# An Antibody Fv on a *Shewanella algae* Iron Chaperone, Edit by Edit

Target, an iron chaperone from *Shewanella algae* (possibly one domain of it): MSNSDLKSSEVDDYISAQSADVRKVLEELRSVIWKSAPYICELMNYNIPAFALVEGGKREKQIMIAGYKKHVGFYPHPDVIEEFKNSYRASNTQKVLFNFL

Starting binder, an antibody Fv with a heavy and a light chain: VH: QVQLQQSGSEMARPGASVKLPCKASGDSFTRYTIHWVKQRHGHGPEWIGNIQPGRGSTNYAEKFKNKVTLTVDRSSRTVYMHLSRLTSEDSAVYYCTRPNFQLGFDYWGQGTSLTVSS VL: DILMTQTPLSLPVSLGDQASISCRSSQNLLNPGEHDILEWYLQRPGQSPKLLIYKADNRASGVPDRFSGSGSGTDFTLKISRVEAEDLGIYYCFQGLQPPYTFGGGTKLEIK

Predicted complex (target, then binder):
Amino acid sequence: MSNSDLKSSEVDDYISAQSADVRKVLEELRSVIWKSAPYICELMNYNIPAFALVEGGKREKQIMIAGYKKHVGFYPHPDVIEEFKNSYRASNTQKVLFNFL
Amino acid sequence: QVQLQQSGSEMARPGASVKLPCKASGDSFTRYTIHWVKQRHGHGPEWIGNIQPGRGSTNYAEKFKNKVTLTVDRSSRTVYMHLSRLTSEDSAVYYCTRPNFQLGFDYWGQGTSLTVSS
Amino acid sequence: DILMTQTPLSLPVSLGDQASISCRSSQNLLNPGEHDILEWYLQRPGQSPKLLIYKADNRASGVPDRFSGSGSGTDFTLKISRVEAEDLGIYYCFQGLQPPYTFGGGTKLEIK
């Protein structure tokens, strides 16, 4: 199953509505998030892009991102941060994502 | 052109189950979340839940979690709402709807009128 | 759950009148992206709801400019500058911020 079948058009639309510089950063964050865990479900929560790290994961299992006029917001839930910090063998992708904090 | 096609009327007995279709036309079937809304006569709408047709992922309002199951048949481009253990309280119009670029519900089915009676 | 409260329940008007409908949410609807996730819908008799306003103050495609939305946080207003016959029906506000998504109880706009 291709990634295009698993990605949300609502997230595509949100990102495409941003300025060029913000759009580029959001797509980079999206890419890094998709690489950070074995399961990613892309959805809208709080009407911004959200990424559940487990099937059916609610806010406490999610990372959210947002676009502003000239910057981006990156909102991992504290429980996601704690899980990455407590990982005995954190992946390189998880380490990159953690450094955005 | 996006259209959501629903059946017009459904009849059922108390205790039975029904399966209400929502057939989507257009190129975006797997890409947009399909939502379901219940509206009893003389009442405001209630959000039931949604399904992402590509992955099949669902989210339900707690009130409907044990009443409703949403499924997808990608080959027929149809989402189904399964209602179980029907009572007269389930008599309502059921709409399927989906968001547009603005992320509001811009496309609505015509609604299915379900009547549950003995 | 976010409770949405509309006033008035019924709003009798004459054609050409200005109309104003209020919606209050039990929680702040401002999202992290600094948008109020509040929508307005019109449901004409026998029809599906129709999106009028999204993100509190943006008109959906094809919606006449006599409709305007305003407000922020928990307090929102829909105004119709000159009511026309096609505007009659029931108006609902809606929060799309977080599940379960919720509608207001409705305001019926009807002829005096």
């Amino acid at each position: 199953m291709s990634n295009s079948d698993l990605k949300s058009s609502e997230v595509d639309d949100y990102i495409s509505a941003q300025s060029a510089d913000v759009r580029k950063v959001l797509e980079e964050l999206r890419s890094v998030i998709w690489k950070s865990a074995p399961y990613i479900c892309e959805l809208m929560n709080y009407n911004i892009p959200a990424f559940a790290l487990v099937e059916g994961g609610k806010r406490e299992k999610q990372i959210m991102i947002a676009g502003y006029k000239k910057h981006v917001g990156f909102y991992p839930h504290p429980d996601v941060i704690e899980e990455f910090k407590n990982s005995y063998r954190a992946s390189n992708t998880q380490k990159v994502l953690f450094n955005f904090l | 052109q996006v259209q959501l096609q629903q059946s017009g009327s459904e009849m059922a007995r108390p205790g039975a189950s029904v399966k209400l279709p929502c057939k989507a036309s257009g190129d975006s079937f797997t890409r947009y979340t399909i939502h379901w809304v219940k509206q009893r006569h003389g009442h405001g709408p209630e959000w039931i839940g949604n399904i992402q047709p590509g992955r099949g992922s669902t989210n339900y309002a707690e009130k409907f979690k044990n009443k409703v199951t949403l499924t997808v048949d990608r080959s027929s481009r149809t989402v189904y709402m399964h209602l179980s253990r029907l009572t007269s309280e389930d008599s309502a119009v059921y709409y399927c709807t989906r968001p547009n670029f603005q992320l509001g519900f811009d496309y609505w089915g015509q609604g299915t009128s379900l009547t549950v009676s003995s | 759950d976010i409770l949405m409260t509309q006033t008035p329940l019924s709003l009798p008007v004459s054609l050409g009148d200005q109309a104003s409908i209020s919606c209050r949410s039990s929680q702040n609807l401002l999202n992290p992206g600094e948008h109020d996730i509040l929508e307005w819908y019109l449901q004409r008799p026998g029809q599906s709801p129709k999106l009028l306003i999204y993100k509190a103050d943006n008109r959906a495609s094809g919606v006449p400019d006599r409709f305007s939305g305003s407000g922020s946080g928990t307090d929102f207003t829909l105004k119709i500058s000159r009511v026309e016959a096609e505007d009659l029906g029931i108006y609902y506000c809606f929060q799309g911020l977080q599940p379960p998504y919720t509608f207001g109880g409705g305001t019926k706009l009807e002829i005096k």

Residues are numbered sequentially along each chain, not by an antibody numbering scheme. No laboratory measurements lie behind this account: the structures and the effects on binding are both computed predictions, and whether any of these designs really binds is unknown.

## The site and the starting contacts

The Fv straddles two neighbouring patches of the target. The heavy chain covers the target's N-terminal helical stretch, which carries the acidic residues E10, D12 and D13. In the starting model, heavy R31 forms a salt bridge with target D12 and hydrogen bonds with S9, while heavy Y32 and T33 reach D13 and E10. From the second heavy loop, Q52 bonds to the backbone of target E42 and R55 lies against L6, Y39 and C41. Heavy P99, F101 and L103, in the third loop, rest on E10 and D13.

The light chain covers a patch built around target Y46, N47, I48, Y68 and Y75. Its first loop supplies N31, P32, E34 and I37, and its third loop supplies L97 and Q98.

Each step below edits the running best design, called the incumbent, and is compared with it.

## The light chain's first loop, facing Y46 and Y68

Step 1 joined two edits in this loop, N31M/G33S. The pair is predicted to be severely damaging, so the incumbent stayed. Light N31 had hydrogen-bonded to the backbone of target Y46 and rested against its ring, while light G33 only grazed I48, A66 and Y68. With both edits in place, the model found no trustworthy placement for the binder. Asparagine's amide, which methionine lacks, may be what this spot needs, but the pair cannot show which edit did the harm.

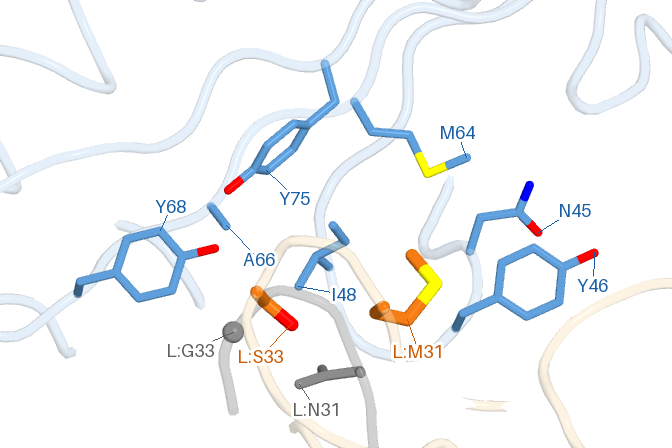
Light N31M and G33S, with the old side chains in gray, the new ones in orange and target residues including Y46, I48 and Y68 in blue. In every panel, a dashed line is a polar contact in that particular model; the text goes by what most predictions agree on, which may be fewer bonds.

Step 2 tried N31H with K55N, the second edit lying in the light chain's second loop. This too is predicted to be severely damaging, and the incumbent was kept. Light K55 had only skimmed target N47, whereas N31 held the Y46 backbone. Histidine can also form hydrogen bonds, so a simple loss of that ability does not explain the result. With no reliable pose, the contacts cannot settle the matter.

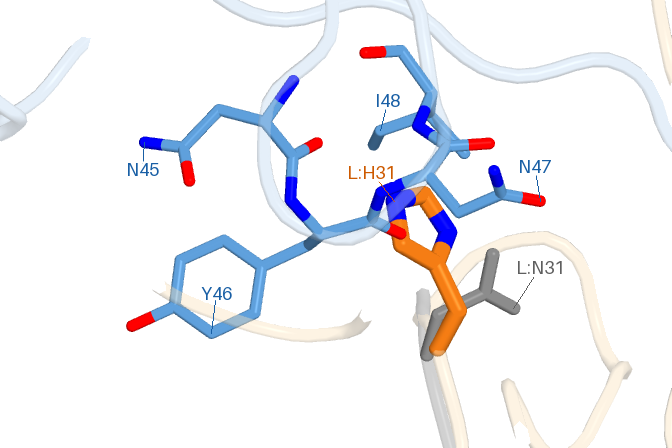
Light N31H laid onto the earlier design's pose, near target Y46, N47 and I48.

Step 3 made a single edit, light E34D, which shortens an acidic side chain by one carbon. It is predicted to be advantageous, and the edited design became the incumbent. Both the old and the new residue rest against target Y68. Around them, a backbone hydrogen bond to Y68 passed from light P32 to light G33. The shorter side chain may let the loop settle better while keeping its negative charge, though the contacts show only a modest rearrangement.

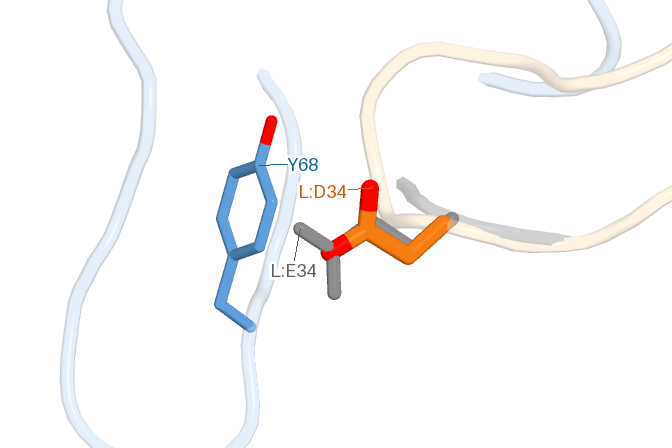
Light E34D beside target Y68.

Step 4 returned to light G33S, this time alone. The edit is predicted to be damaging, though less drastically than the pair in step 1, and it was not carried forward. The new serine gained hydrogen bonds to target Y14 and to the backbone of G67. In exchange, G33's backbone bond to Y68 disappeared, light D34 came off Y68, and heavy L103 left E10. Adding a side chain where glycine had none probably disturbed the loop by more than the new bonds repaid.

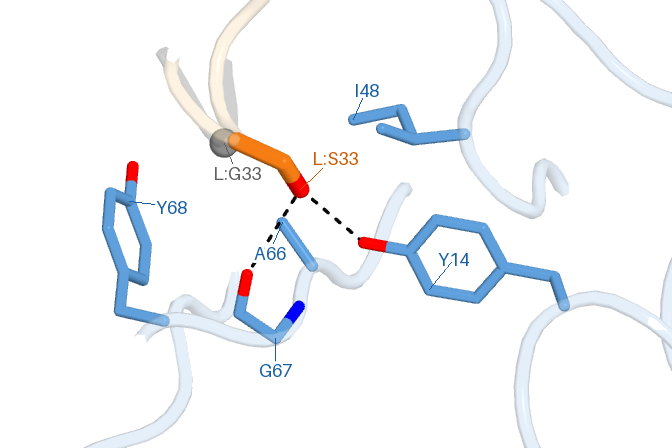
Light G33S among target Y14, I48, A66, G67 and Y68.

## The heavy chain's first and second loops, facing the helices

Step 5 changed heavy Y32K, in the first loop. It is predicted to be tolerated, with no clear gain or loss, so the incumbent stayed. Tyrosine had rested on target S9 and E10 and hydrogen-bonded to D13; lysine kept the S9 contact and formed a salt bridge with D13. Lysine's positive charge suits an acidic neighbour, which probably offset the loss of the aromatic ring's contact with E10.

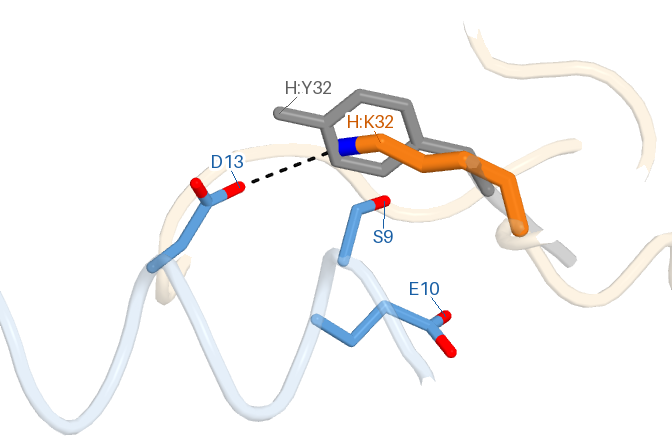
Heavy Y32K facing target S9, E10 and D13.

Step 6 paired heavy R55Y, in the second loop, with light G96S, in the light chain's third loop. Together they are predicted to be about neutral, and neither was adopted. Heavy Y55 stayed against target L6 and C41 and added hydrogen bonds to the backbones of L6 and E42. Light S96, like the glycine before it, scarcely met N47, while light Q98 lost its bond to Y46. The gains and losses may simply have balanced.

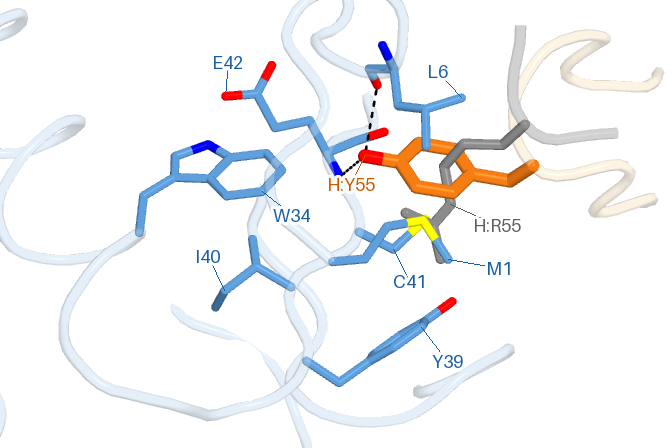
Heavy R55Y near target M1, L6, Y39, I40, C41 and E42.

## The loops that meet in the middle

Step 7 combined N31K and Y101T, both in the light chain. The prediction is severe damage, and the incumbent was retained. Light N31 was still bonding to the backbone of target Y46, and light Y101 lay only at the edge of M44. Lysine brings a positive charge and a longer side chain in place of a neutral amide, which may not fit beside Y46. The binder lost its dependable placement, and Y101T may share the blame.

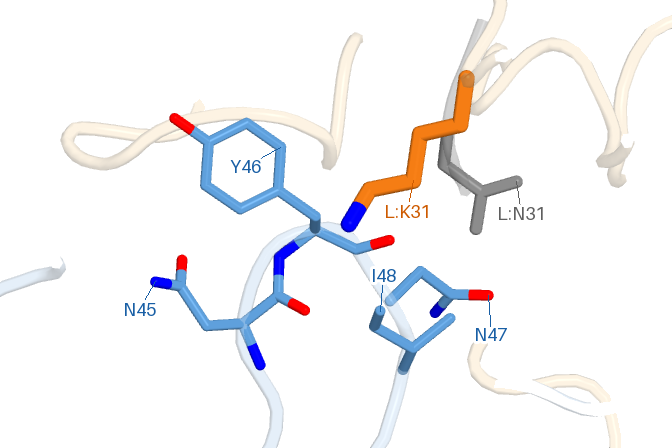
Light N31K laid onto the earlier design's pose, near target Y46, N47 and I48.

Step 8 put heavy F101S together with light L97N, one edit in each chain's third loop. The outcome is again predicted to be severely damaging, leaving the incumbent in place. Heavy F101 had covered target D13 and A17, and light L97 had rested on Y46 and shared a backbone-to-backbone hydrogen bond with it. Both edits traded a greasy side chain for a polar one, which probably weakened the packing. Which mattered more cannot be told.

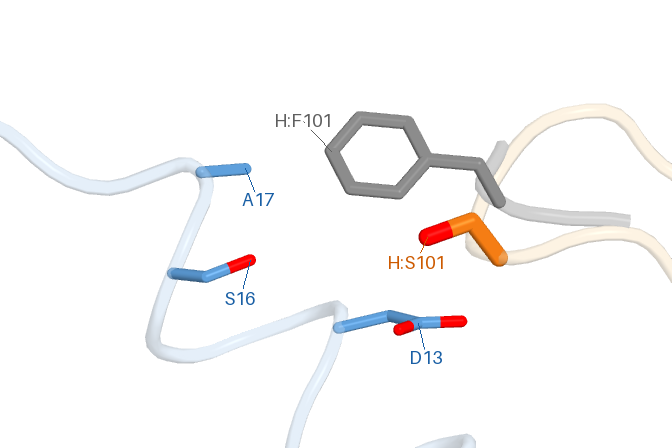
Heavy F101S laid onto the earlier design's pose, near target D13, S16 and A17.

Step 9 tested light N31K again, now with light D34L. It fared no better: the pair is predicted to be severely damaging and was dropped. N31's bond to the Y46 backbone and D34's contact with target Y68 were both at stake, and no convincing pose remained. Leucine removes the negative charge at position 34, a plausible cause, but N31K had also failed beside a different partner.

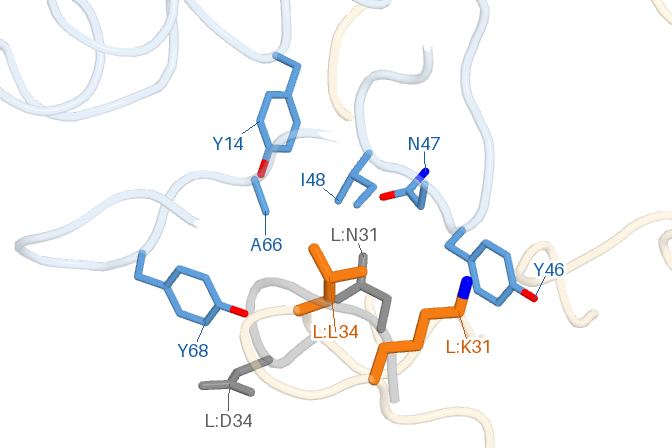
Light D34L and N31K laid onto the earlier design's pose, among target Y46, I48 and Y68.

Step 10 brought together heavy L103F and light P32D. They are predicted to be severely damaging, and the incumbent held. Heavy L103 had touched target E10 and M44, while light P32 had nestled against I48 and Y75. Aspartate would set a negative charge beside greasy I48, a likely mismatch, although the larger phenylalanine could equally have contributed.

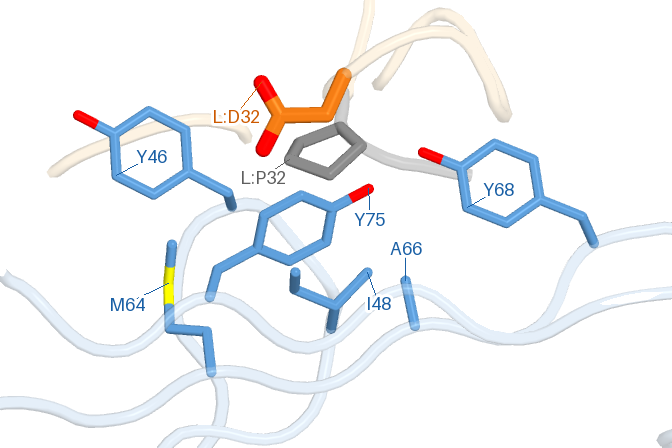
Light P32D laid onto the earlier design's pose, near target I48, Y68 and Y75.

Step 11 isolated position 34 with light D34Q. Even alone, this edit is predicted to be severely damaging, so D34 remained. Glutamine is close in size to the original glutamate but carries no charge, and the model could not place the binder with confidence. A negative charge therefore seems to matter here. The listed contact, packing against target Y68, does not reveal why.

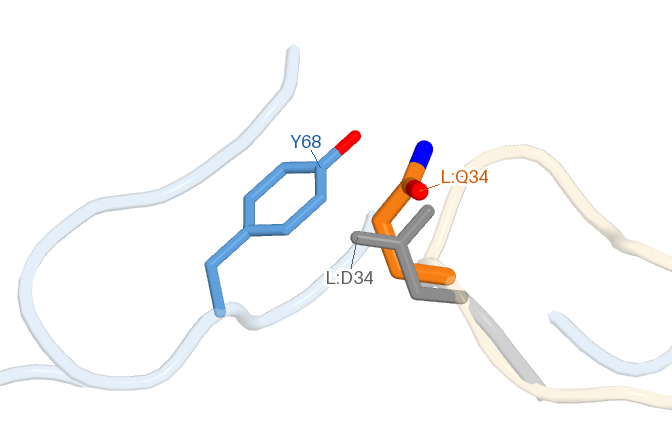
Light D34Q beside target Y68.

## The heavy chain's second loop, facing M1, S8 and C41

Step 12 joined heavy R55I to light G96S, the same light-chain edit used in step 6. The pair is predicted to be strongly advantageous and became the incumbent. Arginine had rested on target L6 and C41; isoleucine settled on M1 and C41. Heavy Q102 also gained contact with Y14, while L103 came off E10. Because step 6 had the same partner and starting point, isoleucine looks better than tyrosine here, probably because a greasy side chain suits M1 and C41. How much G96S contributed relative to the original glycine stays open.

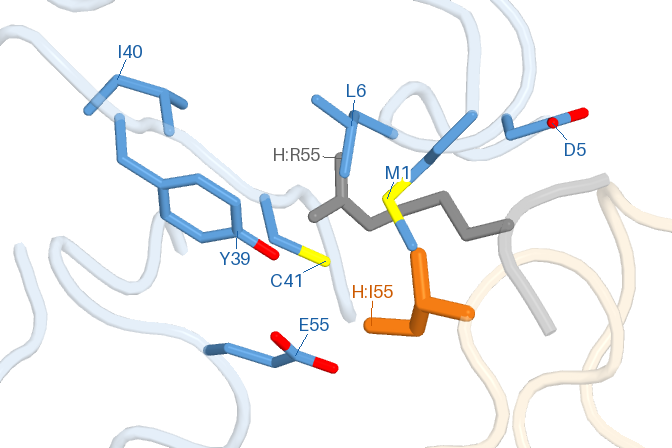
Heavy R55I near target M1, L6, Y39 and C41.

Step 13 introduced heavy Q52F along with heavy Q102N, in the third loop. It is predicted to be advantageous, and both edits were carried forward. Q52 had bonded to the backbone of target E42; F52 gave that up and lay against S8. N102 lost the earlier contact with Y14. Elsewhere, heavy R31 gained a bond to the K7 backbone, while Y32 and T33 made fuller contact with D13 and E10. Phenylalanine's larger surface may help, but the two edits were never separated.

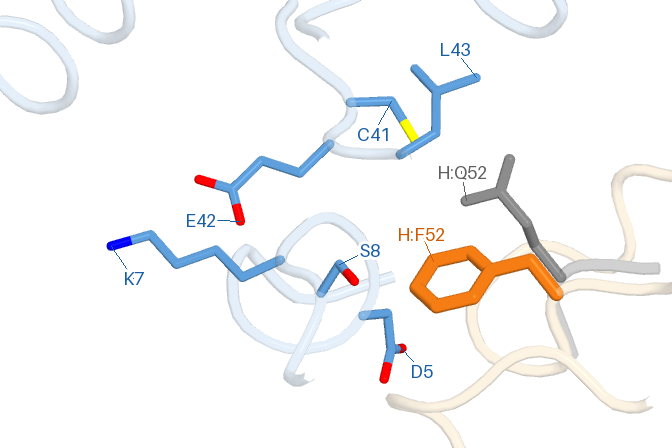
Heavy Q52F near target K7, S8, C41 and E42.

## The light chain's third loop, facing Y46

Step 14 set heavy T58S beside light L97V. The combination is predicted to be damaging and was not kept. Heavy position 58 had no steady target contact before or after. Light L97 had rested on Y46, whereas V97 only grazed Y46 and N47. Valine's shorter side chain probably fills less of the space beside the tyrosine, which makes L97V the likelier culprit, though not a proven one.

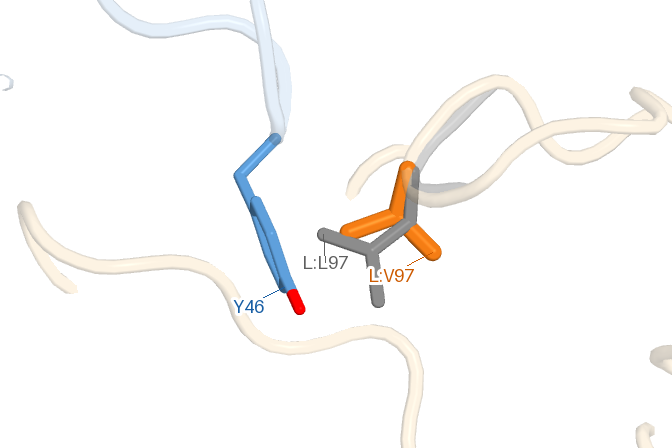
Light L97V beside target Y46.

Step 15 shortened the same residue further with light L97A alone. This is predicted to be severely damaging, and leucine stayed. Alanine hardly reached Y46, and light G33 lost its backbone hydrogen bond to Y68. With nothing else changed, the result points to leucine's size as something the Y46 contact relies on.

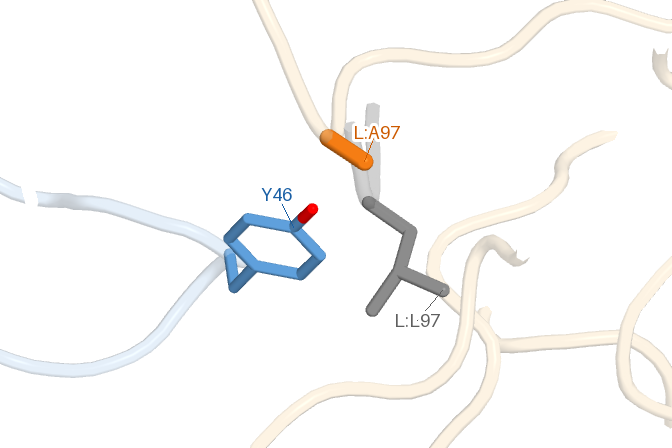
Light L97A beside target Y46.

## The outer loops of both chains

Step 16 coupled heavy G54I with light N31D. The pair is predicted to be severely damaging, and the incumbent was unchanged. Heavy G54 had come close to target D5 without really engaging it, while N31 still held the Y46 backbone. Aspartate is nearly the size of asparagine but swaps the amide for a negative charge, which may be enough to upset this spot. G54I may also have contributed, and no firm pose survived to judge by.

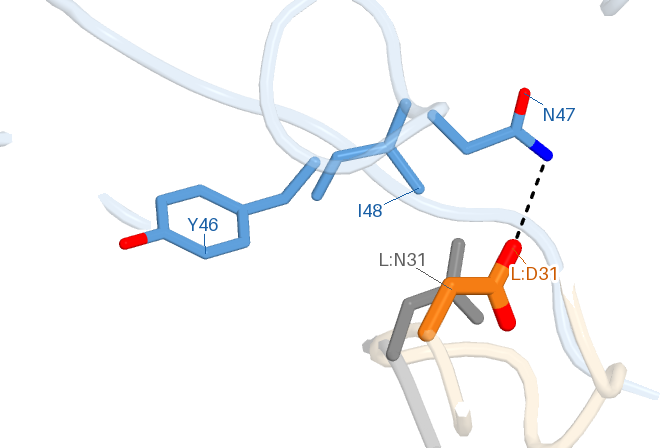
Light N31D near target Y46, N47 and I48.

Step 17 altered heavy R31T and heavy G54R together. They are predicted to be severely damaging, and neither was carried forward. T31 kept its contacts with target S9 but lost the salt bridge to D12 and the bond to the K7 backbone. R54 did gain contact with D5, including a hydrogen bond to its backbone. The lost charge pairing with D12 is the likeliest reason, although G54R cannot be cleared.

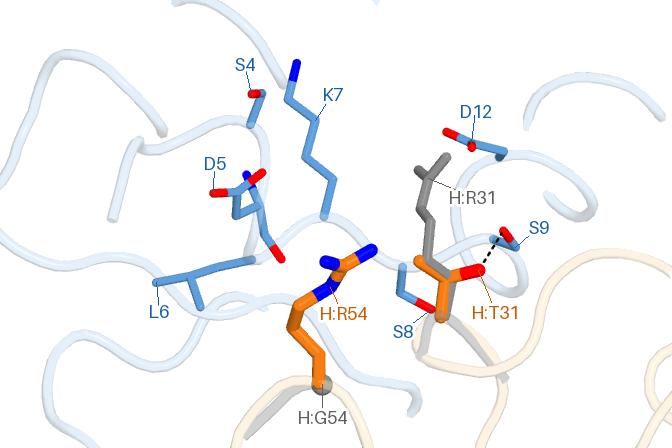
Heavy R31T and G54R near target D5, K7, S8, S9 and D12.

## The final design

The overall best is therefore the design from step 13. It differs from the start by heavy Q52F, R55I and Q102N and light E34D and G96S, and its predicted binding is far better.

Final binder, heavy and light chains: VH: QVQLQQSGSEMARPGASVKLPCKASGDSFTRYTIHWVKQRHGHGPEWIGNIFPGIGSTNYAEKFKNKVTLTVDRSSRTVYMHLSRLTSEDSAVYYCTRPNFNLGFDYWGQGTSLTVSS VL: DILMTQTPLSLPVSLGDQASISCRSSQNLLNPGDHDILEWYLQRPGQSPKLLIYKADNRASGVPDRFSGSGSGTDFTLKISRVEAEDLGIYYCFQSLQPPYTFGGGTKLEIK

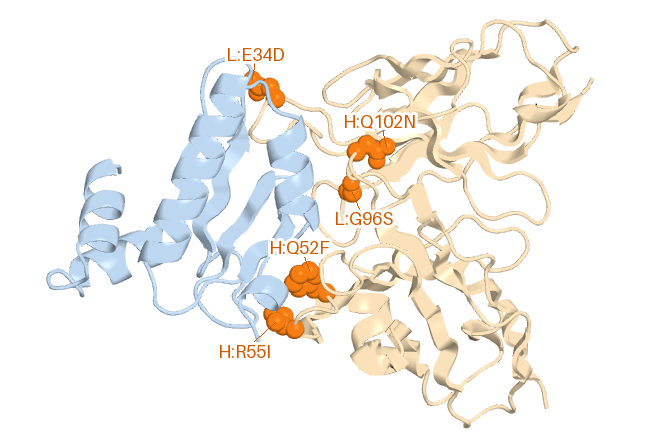
The final complex, with the target in pale blue, the binder in pale orange and the side chains that differ from the start as orange spheres.

## What this target wants from a binder

On the acidic helical side, the predictions favor positive or hydrogen-bonding side chains from the first heavy loop. Heavy R31 pairs with target D12, and its one replacement failed, though alongside G54R. At heavy 32, tyrosine and lysine both served opposite D13. In the second heavy loop, isoleucine at 55 is favored over tyrosine against M1 and C41, and phenylalanine at 52 appears to suit S8, with the doubt that Q102N came with it. Heavy G54 is best left small, since both bulkier replacements failed, each in a pair.

On the tyrosine-rich side, light 34 should stay acidic, with aspartate preferred to glutamate; neutral glutamine failed alone. Light 97 calls for a full-sized greasy side chain against Y46, because alanine was too small and valine and asparagine did poorly in pairs. Light G33 is better without a side chain. Light N31 deserves caution: methionine, histidine, lysine and aspartate all failed there, but always with a partner edit. Heavy F101 and L103 and light P32 were changed only in failing pairs, so keeping them is prudent rather than proven necessary.